Side-chain replacements in a minibinder against an SMI1-KNR4 protein

The target was an SMI1-KNR4 cell-wall protein from Pseudomonadota.

Target sequence: MNAKEFKERILEILEPIDSSLFQAIRAQAASDSDIAAVEASTGIQLPDYIRGFVNSEGNCNGLATFAREEVWPAPKEFEIGPAWTFYRGVTLLGVPVSDLPDWASIPCAYEQLVDFGVSDILPLIKVWGDGGRLWGVNASGSTVLVLDGEVTVLDVAISDVYAEQITELAQRQKNMAERLAN

Starting binder sequence: SNDPRVKFLKKGLESAKKLIKENPEQFKSEEGKAIKEAVEDALKKGDYTLKAEYVLVLVMPQLFKDKNKF

All structures here were modelled, and every effect on binding is a prediction drawn from them, not a measurement.

The first candidate changed Met60 to Trp in the binder's fourth helix, where the methionine lay against the target's Phe66, Trp103 and Ala104. Next to the starting design, this variant was predicted to bind better, and it became the baseline. The tryptophan kept Phe66 and Ala104 and reached the target's Ile25, Ala64, Thr91, Leu100 and Pro101. Its broad ring probably filled a largely nonpolar hollow that methionine had only partly occupied.

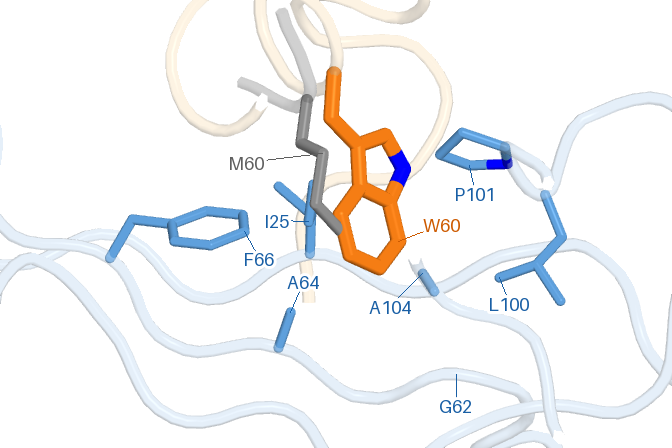
Met60 to Trp, with the old side chain in gray, the new one in orange and target residues, including Ile25, Phe66 and Pro101, in blue. Dashes in these pictures mark polar contacts in a single prediction; the text counts only contacts that most of the models share.

The next candidate changed Leu58 to Asn on the same helix, where the leucine rested against the target's Glu69. With asparagine in place, predicted binding fell, and the leucine stayed. Asn58 only grazed Glu69. A shorter, polar side chain apparently gave up packing without finding a hydrogen bond in return, and asparagine is also less suited to a helix.

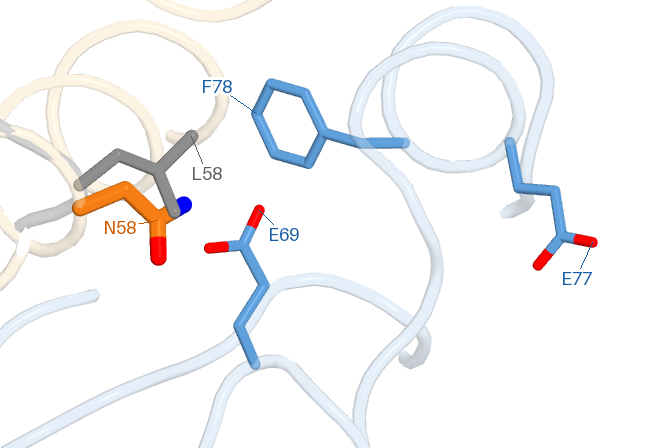
Leu58 to Asn beside the target's Glu69, Glu77 and Phe78.

Two replacements then came together, Asp41 to Glu and Pro61 to Arg. Asp41, in the third helix, had no lasting contact with the target, while Pro61, in the fourth, touched the target's Gln23 and Phe66. The bottom line was improved predicted binding, and both entered the baseline. Arg61 kept Phe66, hydrogen-bonded to Gln23 and formed a salt bridge with the target's Glu69, while the binder's Trp60 traded Leu100 for Trp103 and Trp128. Glu41 stayed clear of the interface. The new charge pair offered a plausible explanation, but neither replacement was tested alone.

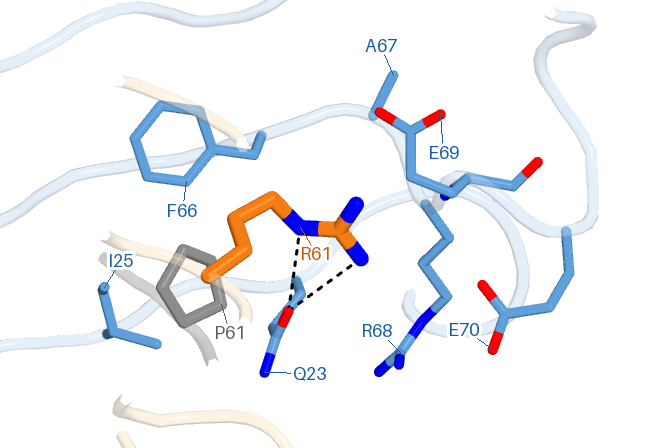
Pro61 to Arg among the target's Gln23, Phe66 and Glu69.

Another pair was Glu53 to Gly and Phe70 to Leu. Glu53, in the fourth helix, formed a salt bridge with the target's Lys126, lay against Trp128 and hydrogen-bonded to the Gly129 backbone. Phe70, at the binder's C-terminus, sat among the target's Leu11, Ala24, Ile25, Arg26, Cys60 and Leu63. Put simply, the pair was predicted to make the binder hold less tightly, and it was dropped. Glycine lost both polar interactions and only brushed Trp128. Leucine gained a backbone hydrogen bond with Ala24 but lost Leu11, Ile25 and Cys60. Either set of losses could have been responsible.

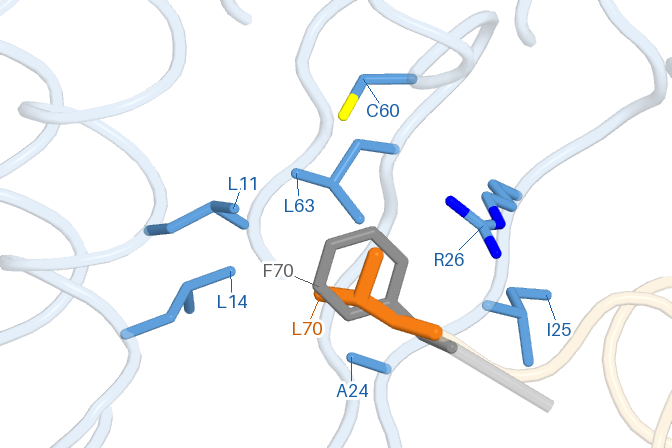
Phe70 to Leu near the target's Leu11, Ala24, Arg26 and Leu63.

Glu53 to Tyr followed, a single replacement at the residue that met the target's Lys126, Trp128 and Gly129. Against the baseline, this variant was predicted to bind worse and was not kept. Tyrosine lay against Trp128 and Gly131 and hydrogen-bonded to the Gly131 backbone, but the salt bridge was gone. Several contacts elsewhere along the helix shifted too. A neutral ring seemed a poor substitute for a carboxylate facing a lysine.

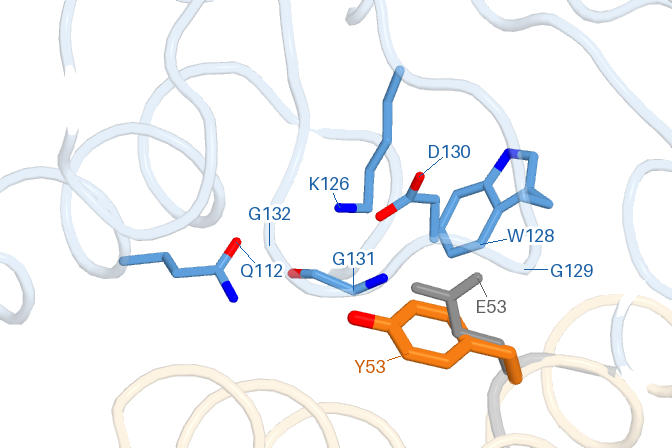
Tyr replacing Glu53 near the target's Lys126, Trp128 and Gly131.

Asn68 to Glu altered a residue at the end of the fourth helix that had no persistent target contact in this baseline. With glutamate there, predicted binding stayed about level, and the baseline was unchanged. Glu68 merely skimmed the target's Gln23 and Ile25, so the added charge appeared to have found no partner.

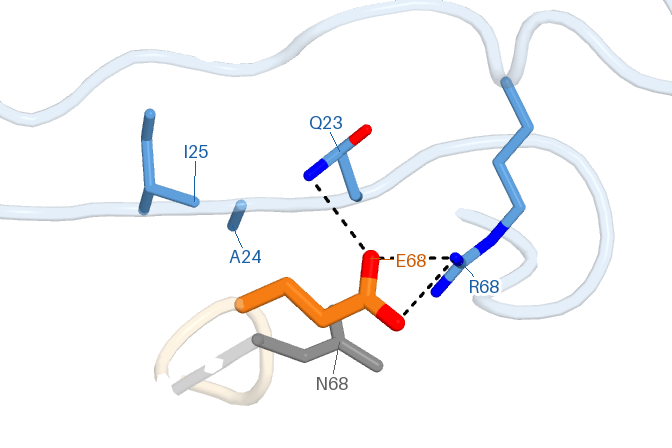
Asn68 to Glu near the target's Gln23, Ile25 and Arg68.

The next candidate combined Leu19 to Phe, in the first helix, with Leu56 to Phe, in the fourth. Both leucines touched the target's loop residue Trp103, and Leu19 also touched Pro101. The net result was much poorer predicted binding, so neither was kept. Phe19 retained Pro101 but lost Trp103, while Phe56 touched Trp103 and Trp128. The binder's Tyr54 and Leu58 also lost their contacts with the target's Glu69. The larger rings may have crowded the space around Trp103 and shifted the fit.

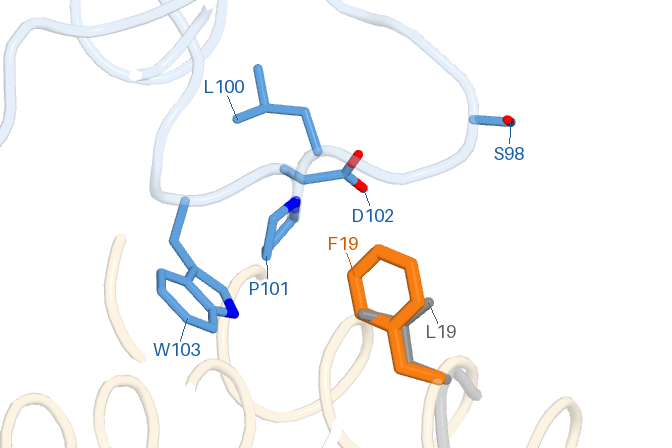
Leu19 to Phe beside the target's Pro101, Asp102 and Trp103.

Ala16 to Leu was then paired with Lys69 to Arg. Ala16, in the first helix, lay against the target's Trp103, and Lys69, in the binder's tail, made only glancing contact with the target's Ala24, Ile25 and Arg26. In short, the binder was predicted to stick far less tightly, and the pair was discarded. Leu16 still touched Trp103, but its binder neighbors Ser15 and Leu19 no longer did, as though the extra bulk had pushed the helix away. Arg69 came close to the like-charged Arg68 of the target. Crowding and repulsion could not be separated here.

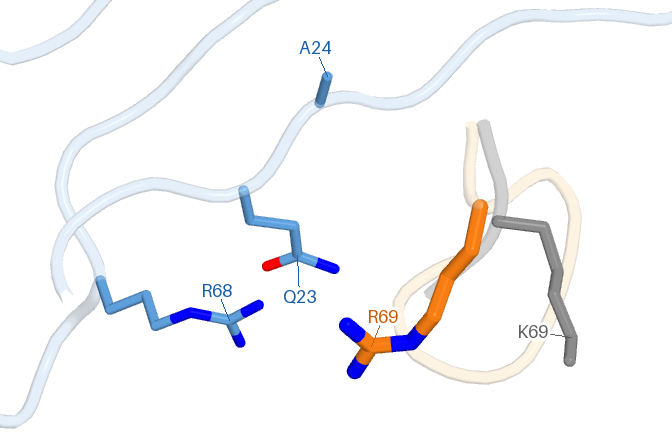
Lys69 to Arg near the target's Gln23, Ala24 and Arg68.

Pro4 to Leu changed the start of the first helix, where the proline rested on the target's helical residues Asp115 and Phe116. Compared with the baseline, this variant was predicted to bind far worse, and proline was retained. Leucine touched the target's Gln112 and Phe116, but the binder's Arg5 lost both its contact with Phe116 and its salt bridge with Asp148. The rigid proline had probably helped set the first turn of the helix and so positioned the arginine.

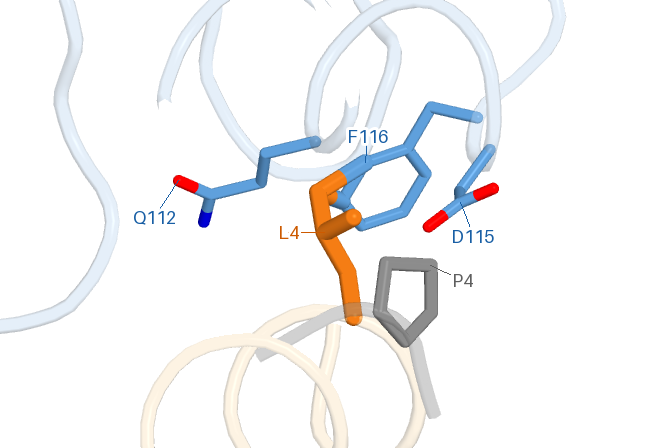
Pro4 to Leu against the target's Gln112, Asp115 and Phe116.

Leu19 to Phe then came on its own, again replacing the leucine that touched the target's Pro101 and Trp103. With this replacement, predicted binding fell, and it was set aside. As before, the ring kept Pro101 and lost Trp103, suggesting that leucine's shape fitted this spot better. The drop was smaller than with the earlier pair, so Phe56 had probably added a cost, at least in that combination.

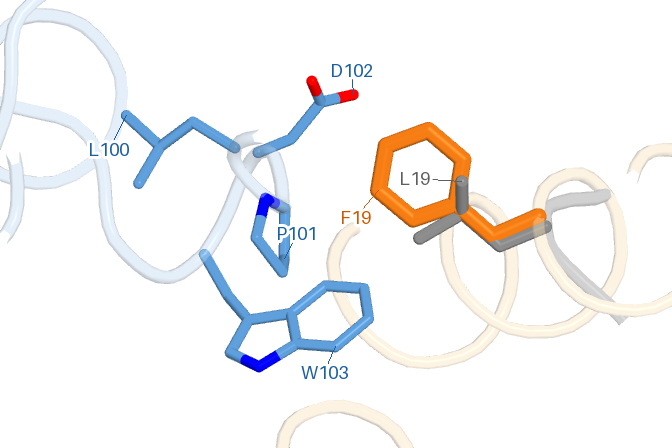
Leu19 to Phe with the target's Leu100, Pro101 and Trp103.

Glu53 to Phe returned to the binder position facing the target's Lys126, Trp128 and Gly129. The verdict was poorer predicted binding, and glutamate stayed. Phenylalanine lay against Trp128, Gly129 and Gly131 but could form neither the salt bridge nor the side-chain hydrogen bond. Glycine, tyrosine and phenylalanine had all appeared in weaker predictions, and their shared lack of a negative charge for Lys126 was the simplest explanation.

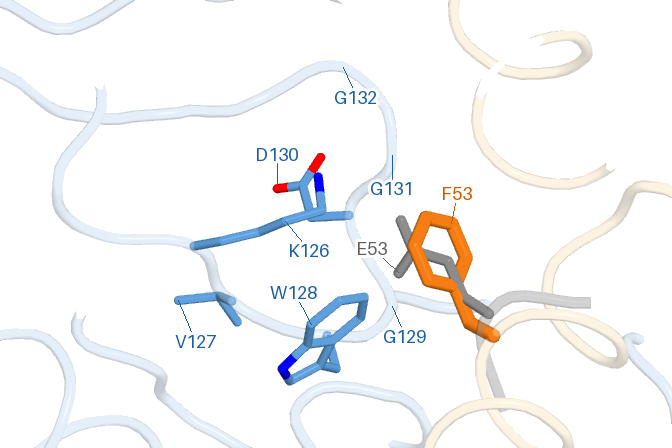
Glu53 to Phe near the target's Lys126, Trp128, Gly129 and Gly131.

Ala16 to Phe was next combined with Phe70 to Leu. The alanine touched the target's Trp103, and the terminal phenylalanine occupied the patch around the target's Leu11, Ala24 and Leu63. Put plainly, the binder was predicted to grip far less tightly, and neither replacement was kept. Phe16 made no stable contact, and the binder's Ser15 lost Trp103 and its hydrogen bond to Asp102. Leu70 gave up Ile25 and Cys60, though it bonded to Ala24 through the backbone. Both enlargements of Ala16 had coincided with Ser15 leaving Trp103, which suggested little spare room, although each had come with another replacement.

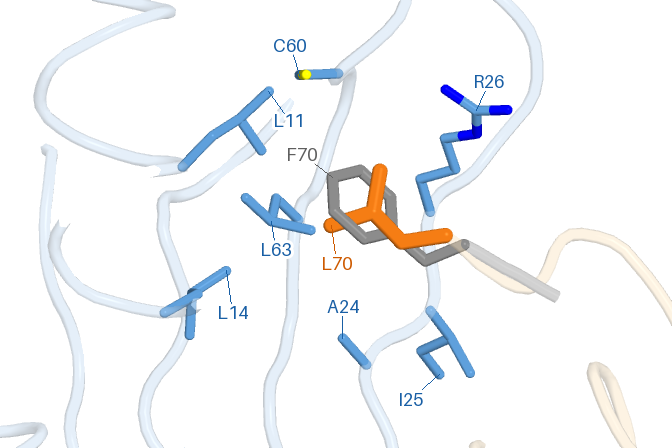
Phe70 to Leu among the target's Leu11, Ile25, Cys60 and Leu63.

Lys69 to Val changed the tail residue that lightly brushed the target's Ala24, Ile25 and Arg26. Next to the baseline, this variant was predicted to bind about equally well, and it was not adopted. Valine settled against those same residues and made a backbone hydrogen bond with Ala24, while the binder's Phe70 lost Arg26 and Cys60 and picked up Leu14. The tail seemed to have exchanged one arrangement for a comparable one.

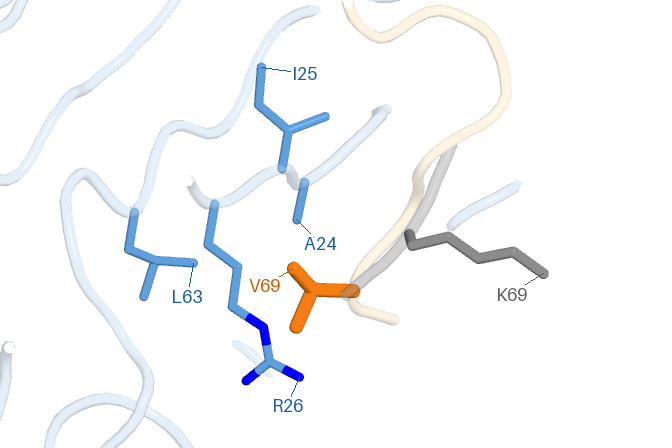
Lys69 to Val beside the target's Ala24, Ile25 and Arg26.

Lys65 to Glu reversed the charge of a fourth-helix residue that had no consistent target contact. With glutamate in place, predicted binding rose, and this candidate became the baseline. Glu65 lay against the target's strand residues Gln23 and Ile25. The binder's Asn68 gained a hydrogen bond to the Arg26 backbone and its Lys69 reached Gln23, although Arg61 lost its hydrogen bond to Gln23. Glu65 formed no salt bridge with the target, so the benefit may have come from better seating of the helix end.

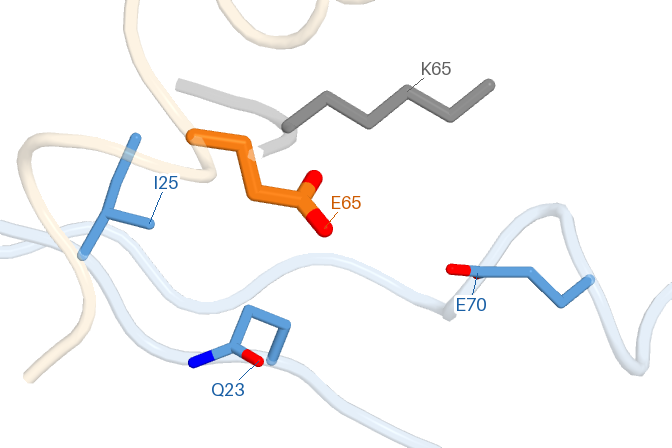
Lys65 to Glu near the target's Gln23, Ile25 and Glu70.

Leu50 to Ala and Tyr54 to Arg were made together in the fourth helix. Leu50 touched the target's Phe86 and Gly129, while Tyr54 hydrogen-bonded to the target's Glu69 and lay against Pro75, Phe86 and Arg88. On balance, predicted binding was essentially unaffected, and the baseline stood. Ala50 kept only Gly129, and Arg54 kept Pro75 but sat near the like-charged Arg88. A new salt bridge from the binder's Glu65 to the target's Arg68 may have compensated, but the contacts did not clearly explain the tolerance.

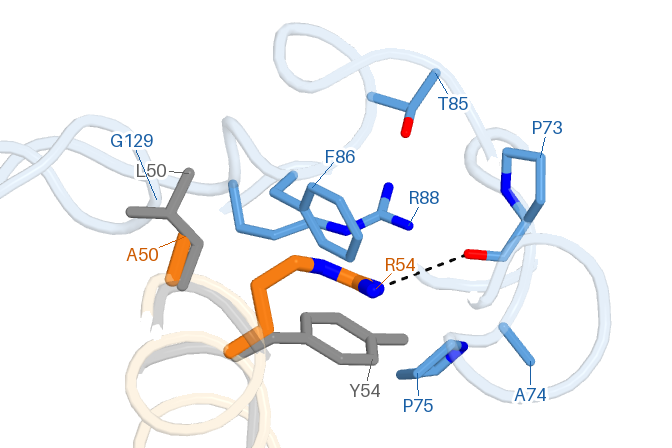
Leu50 to Ala and Tyr54 to Arg near the target's Pro75, Phe86, Arg88 and Gly129.

Val57 to Ala shortened a fourth-helix side chain that touched the target's Phe66 and Trp128, both on strands. Simply put, the binder was predicted to stick much less tightly, and valine was kept. Alanine still reached Phe66 but not Trp128. Trimming the side chain probably left a gap between these aromatic rings in the middle of the interface.

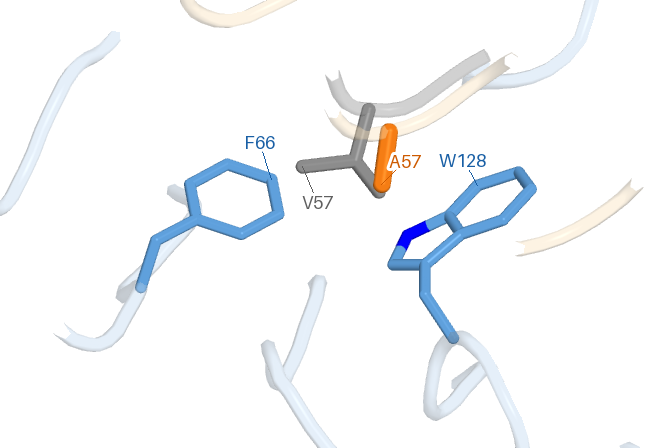
Val57 to Ala with the target's Phe66 and Trp128.

Phe64 to Lys was combined with Phe70 to Leu. Phe64, in the fourth helix, rested on the target's Asp99 and Pro101, while Phe70 filled its patch around Leu11 and Leu63 and made a backbone hydrogen bond with the target's Ala24. Relative to the baseline, this variant was predicted to bind worse and was dropped. Lys64 formed a salt bridge with Asp99, touched Ile25 and hydrogen-bonded to the Arg26 backbone. However, Leu70 had no lasting target contact, and the binder's Asn68 lost its bonds to Arg26. Release of the tail may have outweighed the new polar contacts, though which replacement caused it was unclear.

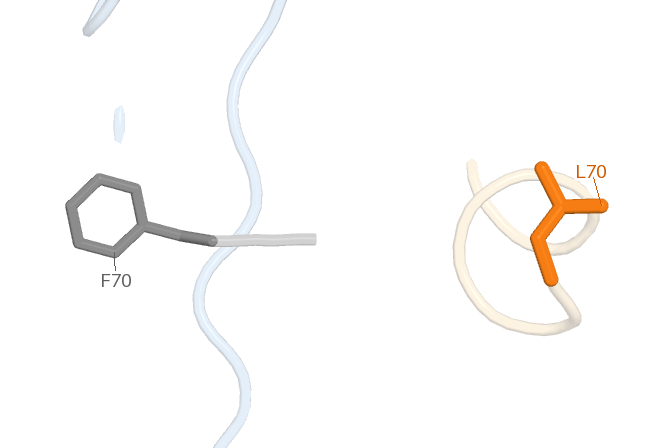
Phe70 to Leu, with the old binder laid onto the new pose and no target residue near enough to be drawn.

The best design overall carried Met60 to Trp, Asp41 to Glu, Pro61 to Arg and Lys65 to Glu. It was predicted to bind far better than the starting design, and its interface was modelled with confidence.

Final binder sequence: SNDPRVKFLKKGLESAKKLIKENPEQFKSEEGKAIKEAVEEALKKGDYTLKAEYVLVLVWRQLFEDKNKF

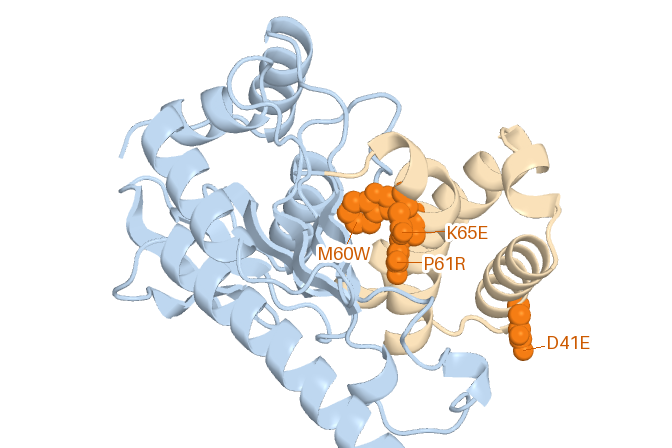
The final complex, with the target in pale blue, the binder in pale orange and the side chains that differ from the start as orange spheres.

For this target, the predictions favored a closely fitted nonpolar center. That meant a large aromatic at binder position 60 for the hollow around the target's Ile25, Phe66 and Pro101, valine at 57 against Phe66 and Trp128, and leucine at 58. Around the target's Trp103, they favored leucine at binder position 19 and, on the evidence of paired replacements, alanine at 16 and leucine at 56. At the binder's ends, proline at 4 appeared to hold Arg5 toward the target's Asp148, and phenylalanine at 70 covered its patch more fully than leucine, though that replacement was never isolated.

Around this center, the predictions favored glutamate at binder position 53 for the target's Lys126, glutamate at 65 beside Gln23 and Ile25, and probably arginine at 61 for the target's Glu69. Binder positions 68 and 69 each tolerated a replacement, as did 50 and 54 together. They argued against extra bulk beside Trp103, shrinking Val57, replacing Pro4 with leucine, and trading the charge at 53 for aromatic packing.